# Side-chain substitutions in a minibinder against an archaeal RING-H2 finger protein

The target is a RING-H2 finger protein from a Nitrososphaeria archaeon, or possibly one domain of it, with the sequence: MKRIKIGKPVSKGLWNPWAIEEVKKTTPPPPKLETKRICVVCLSEISEGAPVIECPYCGAIGHENCFEDWITMKSRCPLCRRPITL

The starting design is a minibinder of 87 residues: MPPEVEAVITRSLRLVKRRLIEMQGGDPSPATPEEVVAAYRAAARDLPPGDIIREVIEISADIHQRDIERGSTARVRQAHRLILAVS

Here is the predicted structure of the unmutated complex.
């Protein structure tokens, strides 16, 4: 099950908002010392198993829907502000 | 989690916590989801326009408000717990 999506750098000159990239297939590490992941967009907990998106530049992570909403509005990472698309 | 990301999250939660405590007159535990959103907005107004933390807090507040309008409080309750836990 895919739980993490990596946002994509903006490709100028290419109109392909659906560029097929391999979604990173990682399970979260076993929760031992850091059991909470916090969405950088809504500042709430990300439940175990919830789908997430990660910025490929700075590693900011958020709920899939939160990150989608942000990218739709701003076309850039919430934290590092580098342009990314989904 | 990268340290830069953790710092933004921690500072954002601390700013919201300060305002929530102020608005509640003390203990932030009994705040309603609507009061939590109001604290987010108050914390954002303390920051200059263009500040990344202000932008994050404002969009977080918008997301939580939209959830509330749709009858969902799960995310804002999780955010409230994190606010209570942050030092």

The site on the target comprises a loop from Ile38 to Glu45, a helical face bearing Cys66, Asp69, Trp70 and Met73, and a patch around Gly59, Leu79 and Arg81. The binder meets it mainly through helices 1, 3 and 4. Each variant is made from the running best and compared with it. All structures and outcomes are computational predictions, and none has been tested experimentally.

## Helix 3 and the loop around target Cys42

The first variant, S60V, replaces a helix 3 serine that donates a hydrogen bond to the backbone of target Val41 and rests against Cys42 and Leu43. Should it be adopted, the target is predicted to be held far more weakly. No reliable complex is obtained, so the valine's contacts are unknown. A branched side chain may fit poorly so close to the target backbone.

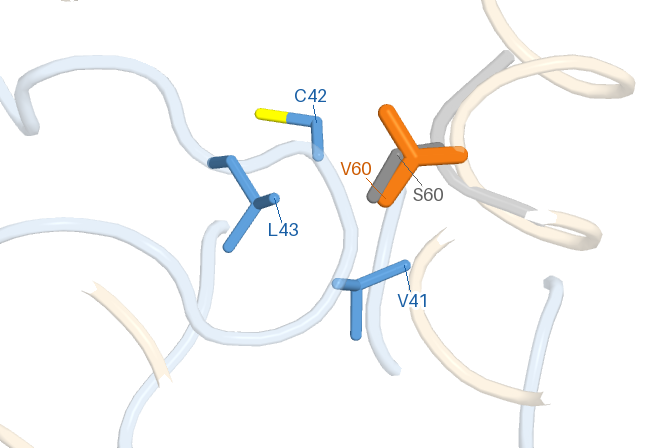
S60V beside target Val41, Cys42 and Leu43, with the old side chain in gray, the new one in orange and target residues in blue. Only one of the repeated predictions is pictured each time, with dashes for its possible hydrogen bonds; the text goes by what most predictions agree on, which may be fewer bonds.

The next variant combines Y40F in helix 2, where tyrosine only grazes target Cys42 and Leu43, with V56I in helix 3, where valine lies against Leu43. It is predicted to bind far better and becomes the running best. Binder Phe40 settles onto target Leu43, while Ile56 reaches both Leu43 and Trp70. Fuller nonpolar packing is the likely reason, although the credit cannot be divided between the substitutions.

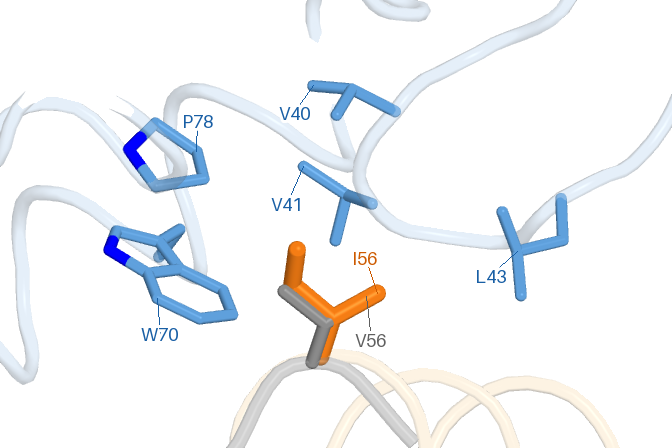
V56I with target Val40, Val41, Leu43, Trp70 and Pro78.

H64F and R75M are made together. Binder His64 lies against target Cys42 and hydrogen-bonds to its backbone, while binder Arg75, in helix 4, now hydrogen-bonds to target Asn65. The pair is a large loss for predicted binding. Both new side chains touch Cys42, but both hydrogen bonds vanish, as do the salt bridge from binder Glu55 to target Lys74 and the contact of binder Ile63 with Cys42. Nonpolar contact appears to be a poor replacement for these polar interactions.

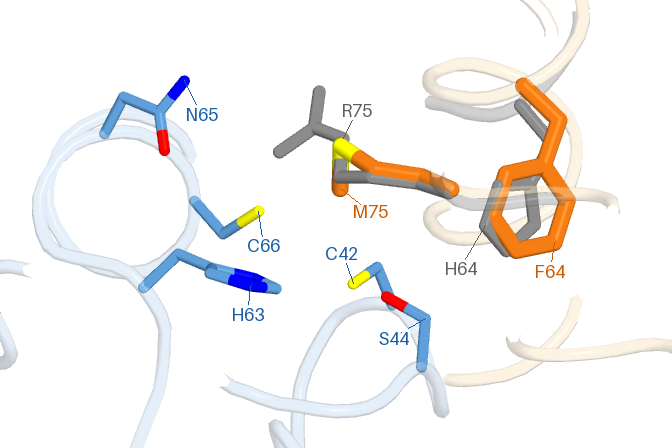
H64F and R75M with target Cys42, Ser44, His63, Asn65 and Cys66.

## Helix 1 and the length of helix 3

P2D and I9G alter a proline resting on target Gly59 and a helix 1 isoleucine nestled against target Ile38, Val40 and Leu43. With both adopted, the modelled hold on the target is far weaker. Binder Asp2 merely brushes target Cys58, Gly9 scarcely reaches Leu43, and binder Ile52 loses target Leu79. Stripping a large side chain from a hydrophobic patch is a plausible cause, though this variant does not isolate it.

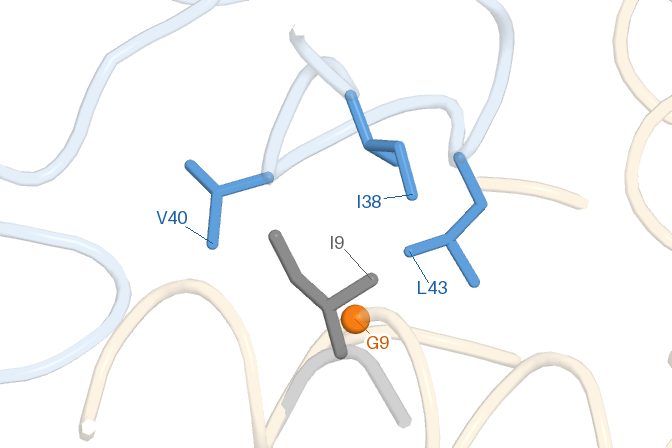
I9G with target Ile38, Val40 and Leu43.

H64D changes only the histidine that hydrogen-bonds to the backbone of target Cys42. This variant is expected to bind worse. The aspartate keeps no stable contact with the target, although binder Arg75 gains contacts with target Cys42 and Ser44. Being shorter and ordinarily unable to donate a hydrogen bond, aspartate probably cannot take over the histidine's role.

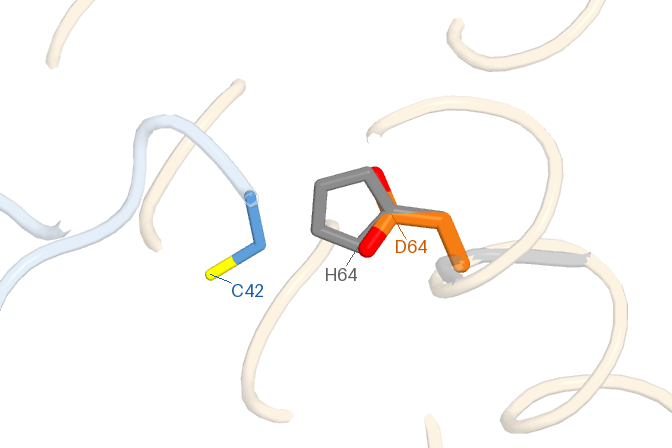
H64D near target Cys42, with the old binder laid onto the new pose.

I52F and R75A replace an isoleucine that lies on target Leu79 and Arg81, and the arginine bonded to target Asn65. Together they are a loss for computed binding. Binder Phe52 retains only Arg81, and Ala75 makes marginal contact with target Ser44. The lost Leu79 packing, the lost hydrogen bond or both may be responsible.

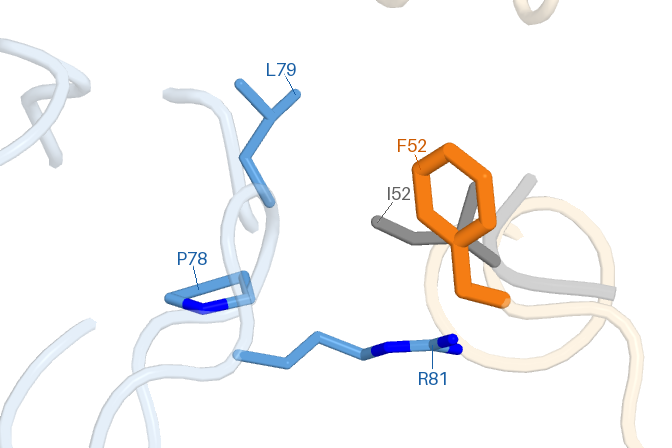
I52F with target Pro78, Leu79 and Arg81.

R66Y removes a helix 3 arginine that forms a salt bridge with target Asp69. Should it be adopted, the target is predicted to be held about equally tightly, and the running best stands. The tyrosine finds no lasting partner, which suggests that the salt bridge contributes little, as is common for charge pairs exposed to water.

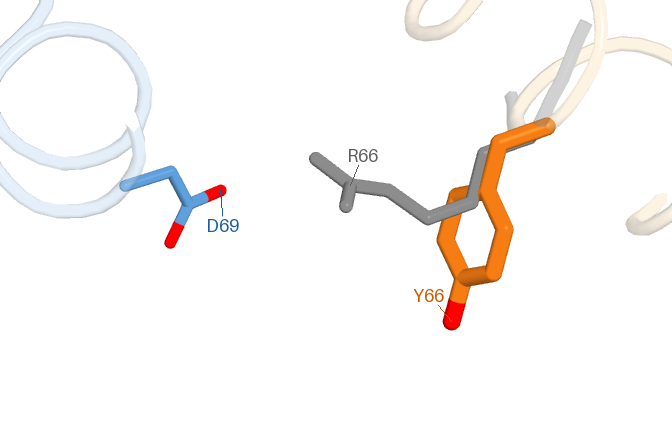
R66Y with target Asp69.

I63Q puts a polar amide where isoleucine sits against target Cys42 and Cys66. The variant binds worse in the model. Glutamine keeps Cys66 but loses Cys42, so a nonpolar side chain seems better suited to bridging the target's loop and helix.

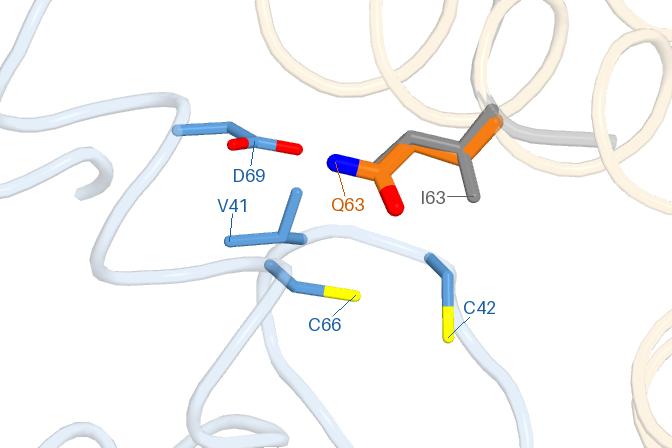
I63Q with target Val41, Cys42, Cys66 and Asp69.

## The binder's loops and helix 4

D51Q neutralizes an aspartate in the loop before helix 3 that has only glancing contact with target Arg81. The substitution is predicted to be binding-neutral and is not kept. Glutamine is just as peripheral, implying that the negative charge does little here.

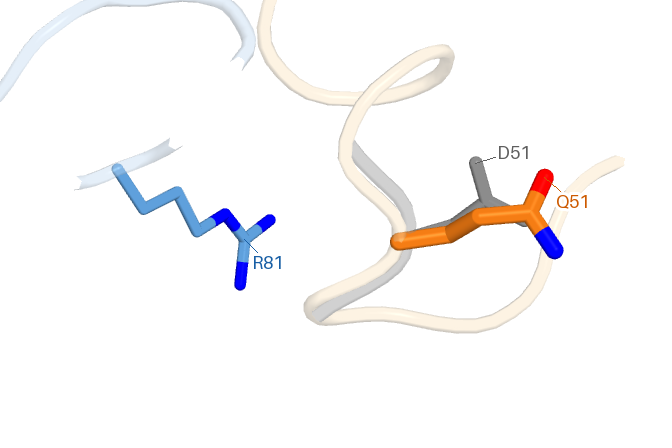
D51Q with target Arg81.

P2Q replaces the proline on target Gly59, this time with no accompanying change. If it is adopted, the expected hold on the target is about the same, so proline stays. Glutamine forms a hydrogen bond to the backbone of target Cys58, apparently trading one modest interaction for another. This tolerance points toward I9G as the costlier half of the earlier pair, although aspartate need not behave like glutamine.

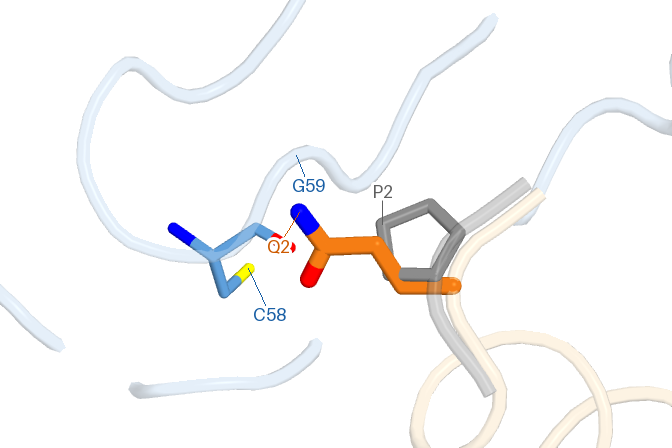
P2Q with target Cys58 and Gly59.

Q78S shortens a helix 4 glutamine that leans on target Ser44 and Glu45. The variant is predicted to bind better, and Q78S joins Y40F and V56I in the running best. Serine keeps the Ser44 contact and adds a hydrogen bond to the backbone of Glu45. A short polar side chain probably suits this close approach, having little flexibility to lose on binding.

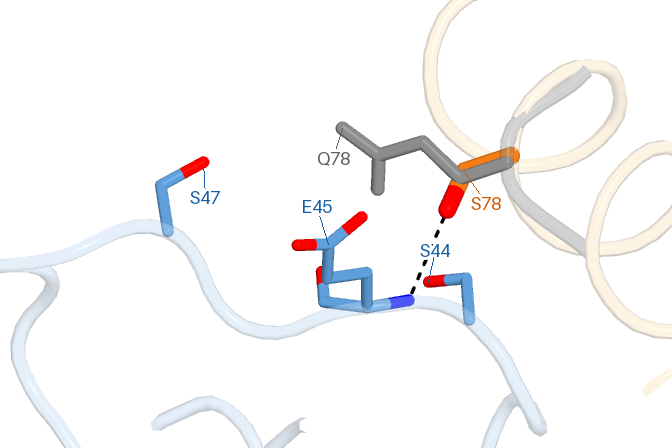
Q78S with target Ser44, Glu45 and Ser47.

## The target loop from Lys36 to Glu45

S60K introduces lysine in place of the serine that bonds to the backbone of target Val41 and touches Cys42. It is a large loss for predicted binding. The binder can no longer be placed on the target with confidence, presumably because there is neither room for a long side chain nor a partner for its charge.

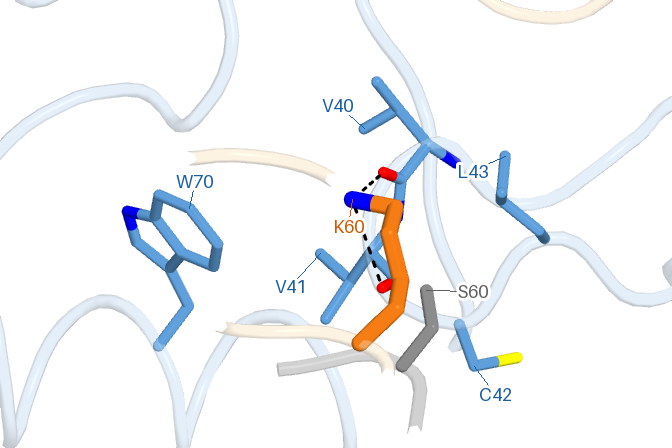
S60K with target Val40, Val41, Cys42, Leu43 and Trp70.

L82E places a charge in helix 4 where leucine contacts target Ile38 and Ser44. Were it adopted, the computed affinity would be much the same, and it is not carried forward. Glutamate keeps Ile38 and forms a salt bridge with target Lys36, but also comes near the like charge of target Glu45. Attraction and repulsion may roughly cancel.

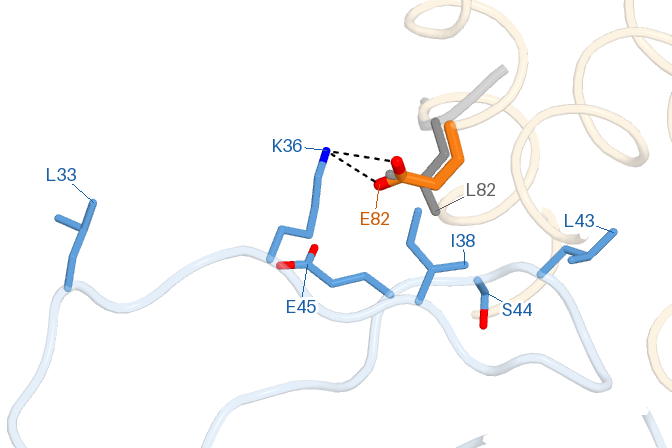
L82E with target Leu33, Lys36, Ile38, Leu43, Ser44 and Glu45.

S60V is now made in the current running best, again removing the hydroxyl bonded to target Val41. The variant is predicted to bind far worse. This time a complex is obtained, with valine against target Cys42 and Leu43. Some contacts form elsewhere, but binder Ser12 loses target Leu43, and binder Ile56 loses both Leu43 and Trp70. The added bulk seems to disturb the surrounding packing.

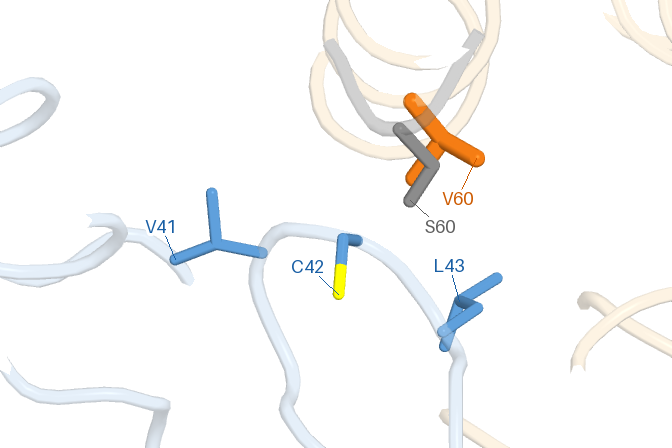
S60V with target Val41, Cys42 and Leu43.

S60M and R66Y together replace the same serine and the arginine paired with target Asp69. The combination is a large loss for modelled binding and yields no trustworthy arrangement of the two chains. Because R66Y alone is neutral in an earlier background, crowding by methionine is the likelier cause.

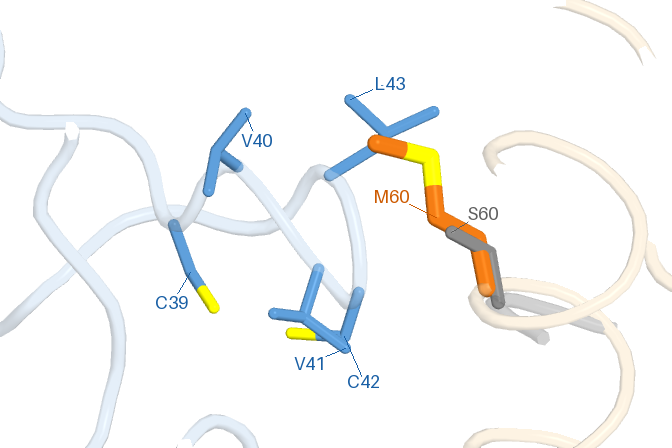
S60M with target Cys39, Val40, Val41, Cys42 and Leu43, the variant laid onto the earlier design's pose.

## The surfaces around target Trp70, Leu79 and Leu43

I59F enlarges a helix 3 residue that rests on target Trp70 and Met73. With this substitution the target is predicted to be held more tightly, and the variant becomes the running best. Phenylalanine keeps both contacts and extends to target Val41, Asp69 and Lys74. Its broad ring probably covers this helical face more completely than isoleucine can.

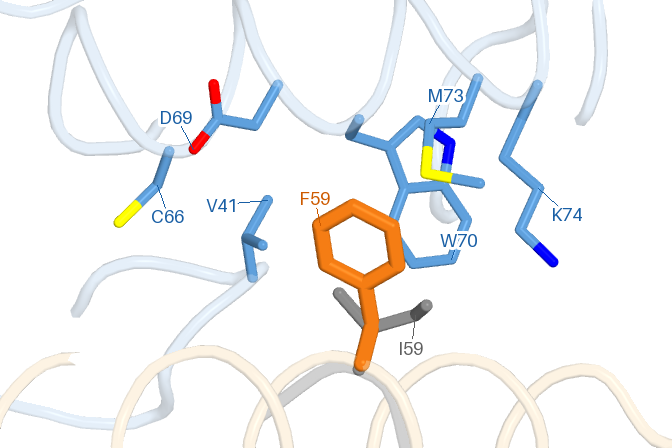
I59F with target Val41, Cys66, Asp69, Trp70, Met73 and Lys74.

E4I changes a helix 1 glutamate that hardly reaches target Leu79. The variant is expected to bind about as well and is set aside. Isoleucine does pack against Leu79, but the contact may be too peripheral to matter.

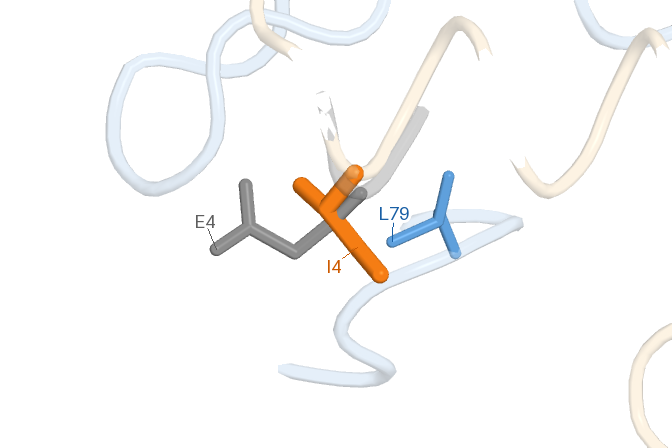
E4I with target Leu79.

I52P and S60A are made together. In the running best, binder Ile52 contacts target Pro78, Leu79 and Arg81, while binder Ser60 touches target Cys42 but no longer shows its hydrogen bond. The pair is binding-neutral in the prediction and is not kept. Proline retains only Arg81, alanine still touches Cys42, and binder Ile56 picks up Pro78, perhaps in compensation. Unless the two substitutions offset each other, small size appears to matter more at position 60 than the hydroxyl does.

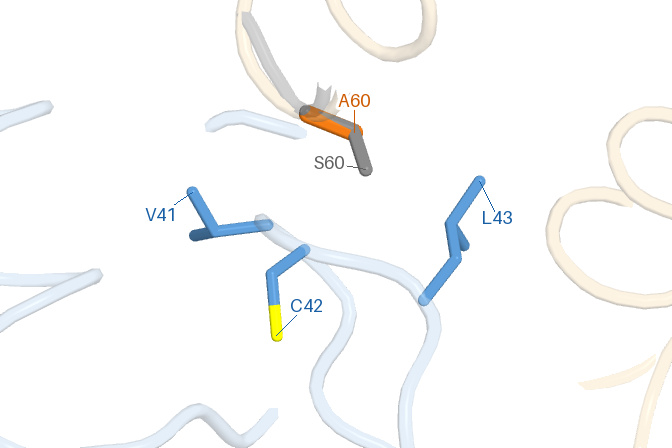
S60A with target Val41, Cys42 and Leu43.

I9Y puts an aromatic ring in place of the isoleucine that contacts target Ile38, Val40 and Leu43. Should it be adopted, the predicted hold on the target is weaker. Tyrosine keeps only Ile38, and binder Pro2 parts from target Gly59. Taken with the glycine variant, this suggests that the patch suits a medium-sized aliphatic side chain.

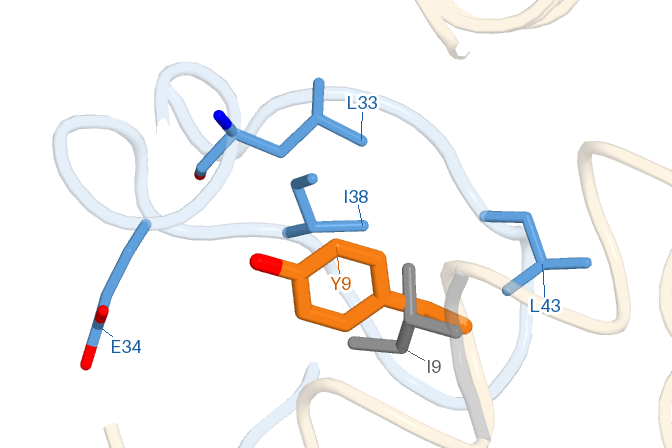
I9Y with target Leu33, Glu34, Ile38 and Leu43, the old binder laid onto the new pose.

## The interface as a whole

The best design overall carries Y40F, V56I, I59F and Q78S. Its interface is modelled with confidence, and it is predicted to bind far better than the starting design.

Its sequence is: MPPEVEAVITRSLRLVKRRLIEMQGGDPSPATPEEVVAAFRAAARDLPPGDIIREIIEFSADIHQRDIERGSTARVRSAHRLILAVS

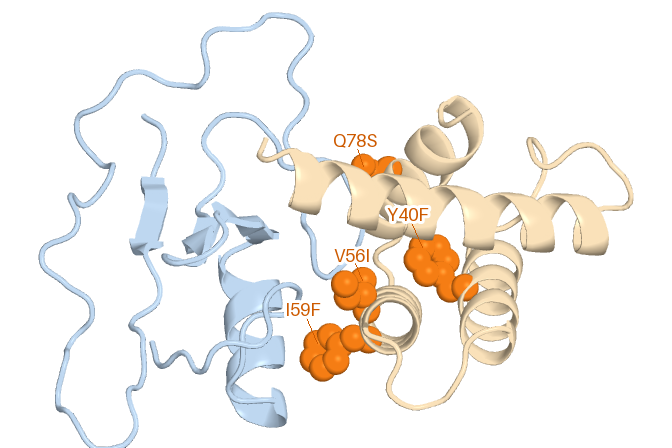
The final complex, with the target in pale blue, the binder in pale orange and the side chains that differ from the start as orange spheres.

The predictions favor a binder that covers target Leu43, Trp70 and their neighbors with well-fitted nonpolar side chains: isoleucine at binder positions 9 and 63, Phe40 and Ile56 as a pair, and an aromatic ring at 59. Alongside this packing, they favor hydrogen bonds to the backbone of the target loop, from binder His64 to Cys42 and from binder Ser78 to Glu45. Binder position 60 should stay small, with serine retained and alanine apparently tolerated.

Binder positions 2, 4, 51, 66 and 82 accept the single substitutions tried, with no predicted benefit even where a new contact forms. The predictions disfavor valine, lysine and probably methionine at 60, tyrosine and probably glycine at 9, glutamine at 63 and aspartate at 64. They also disfavor the pairs H64F with R75M and I52F with R75A, in which the share of each substitution remains unresolved.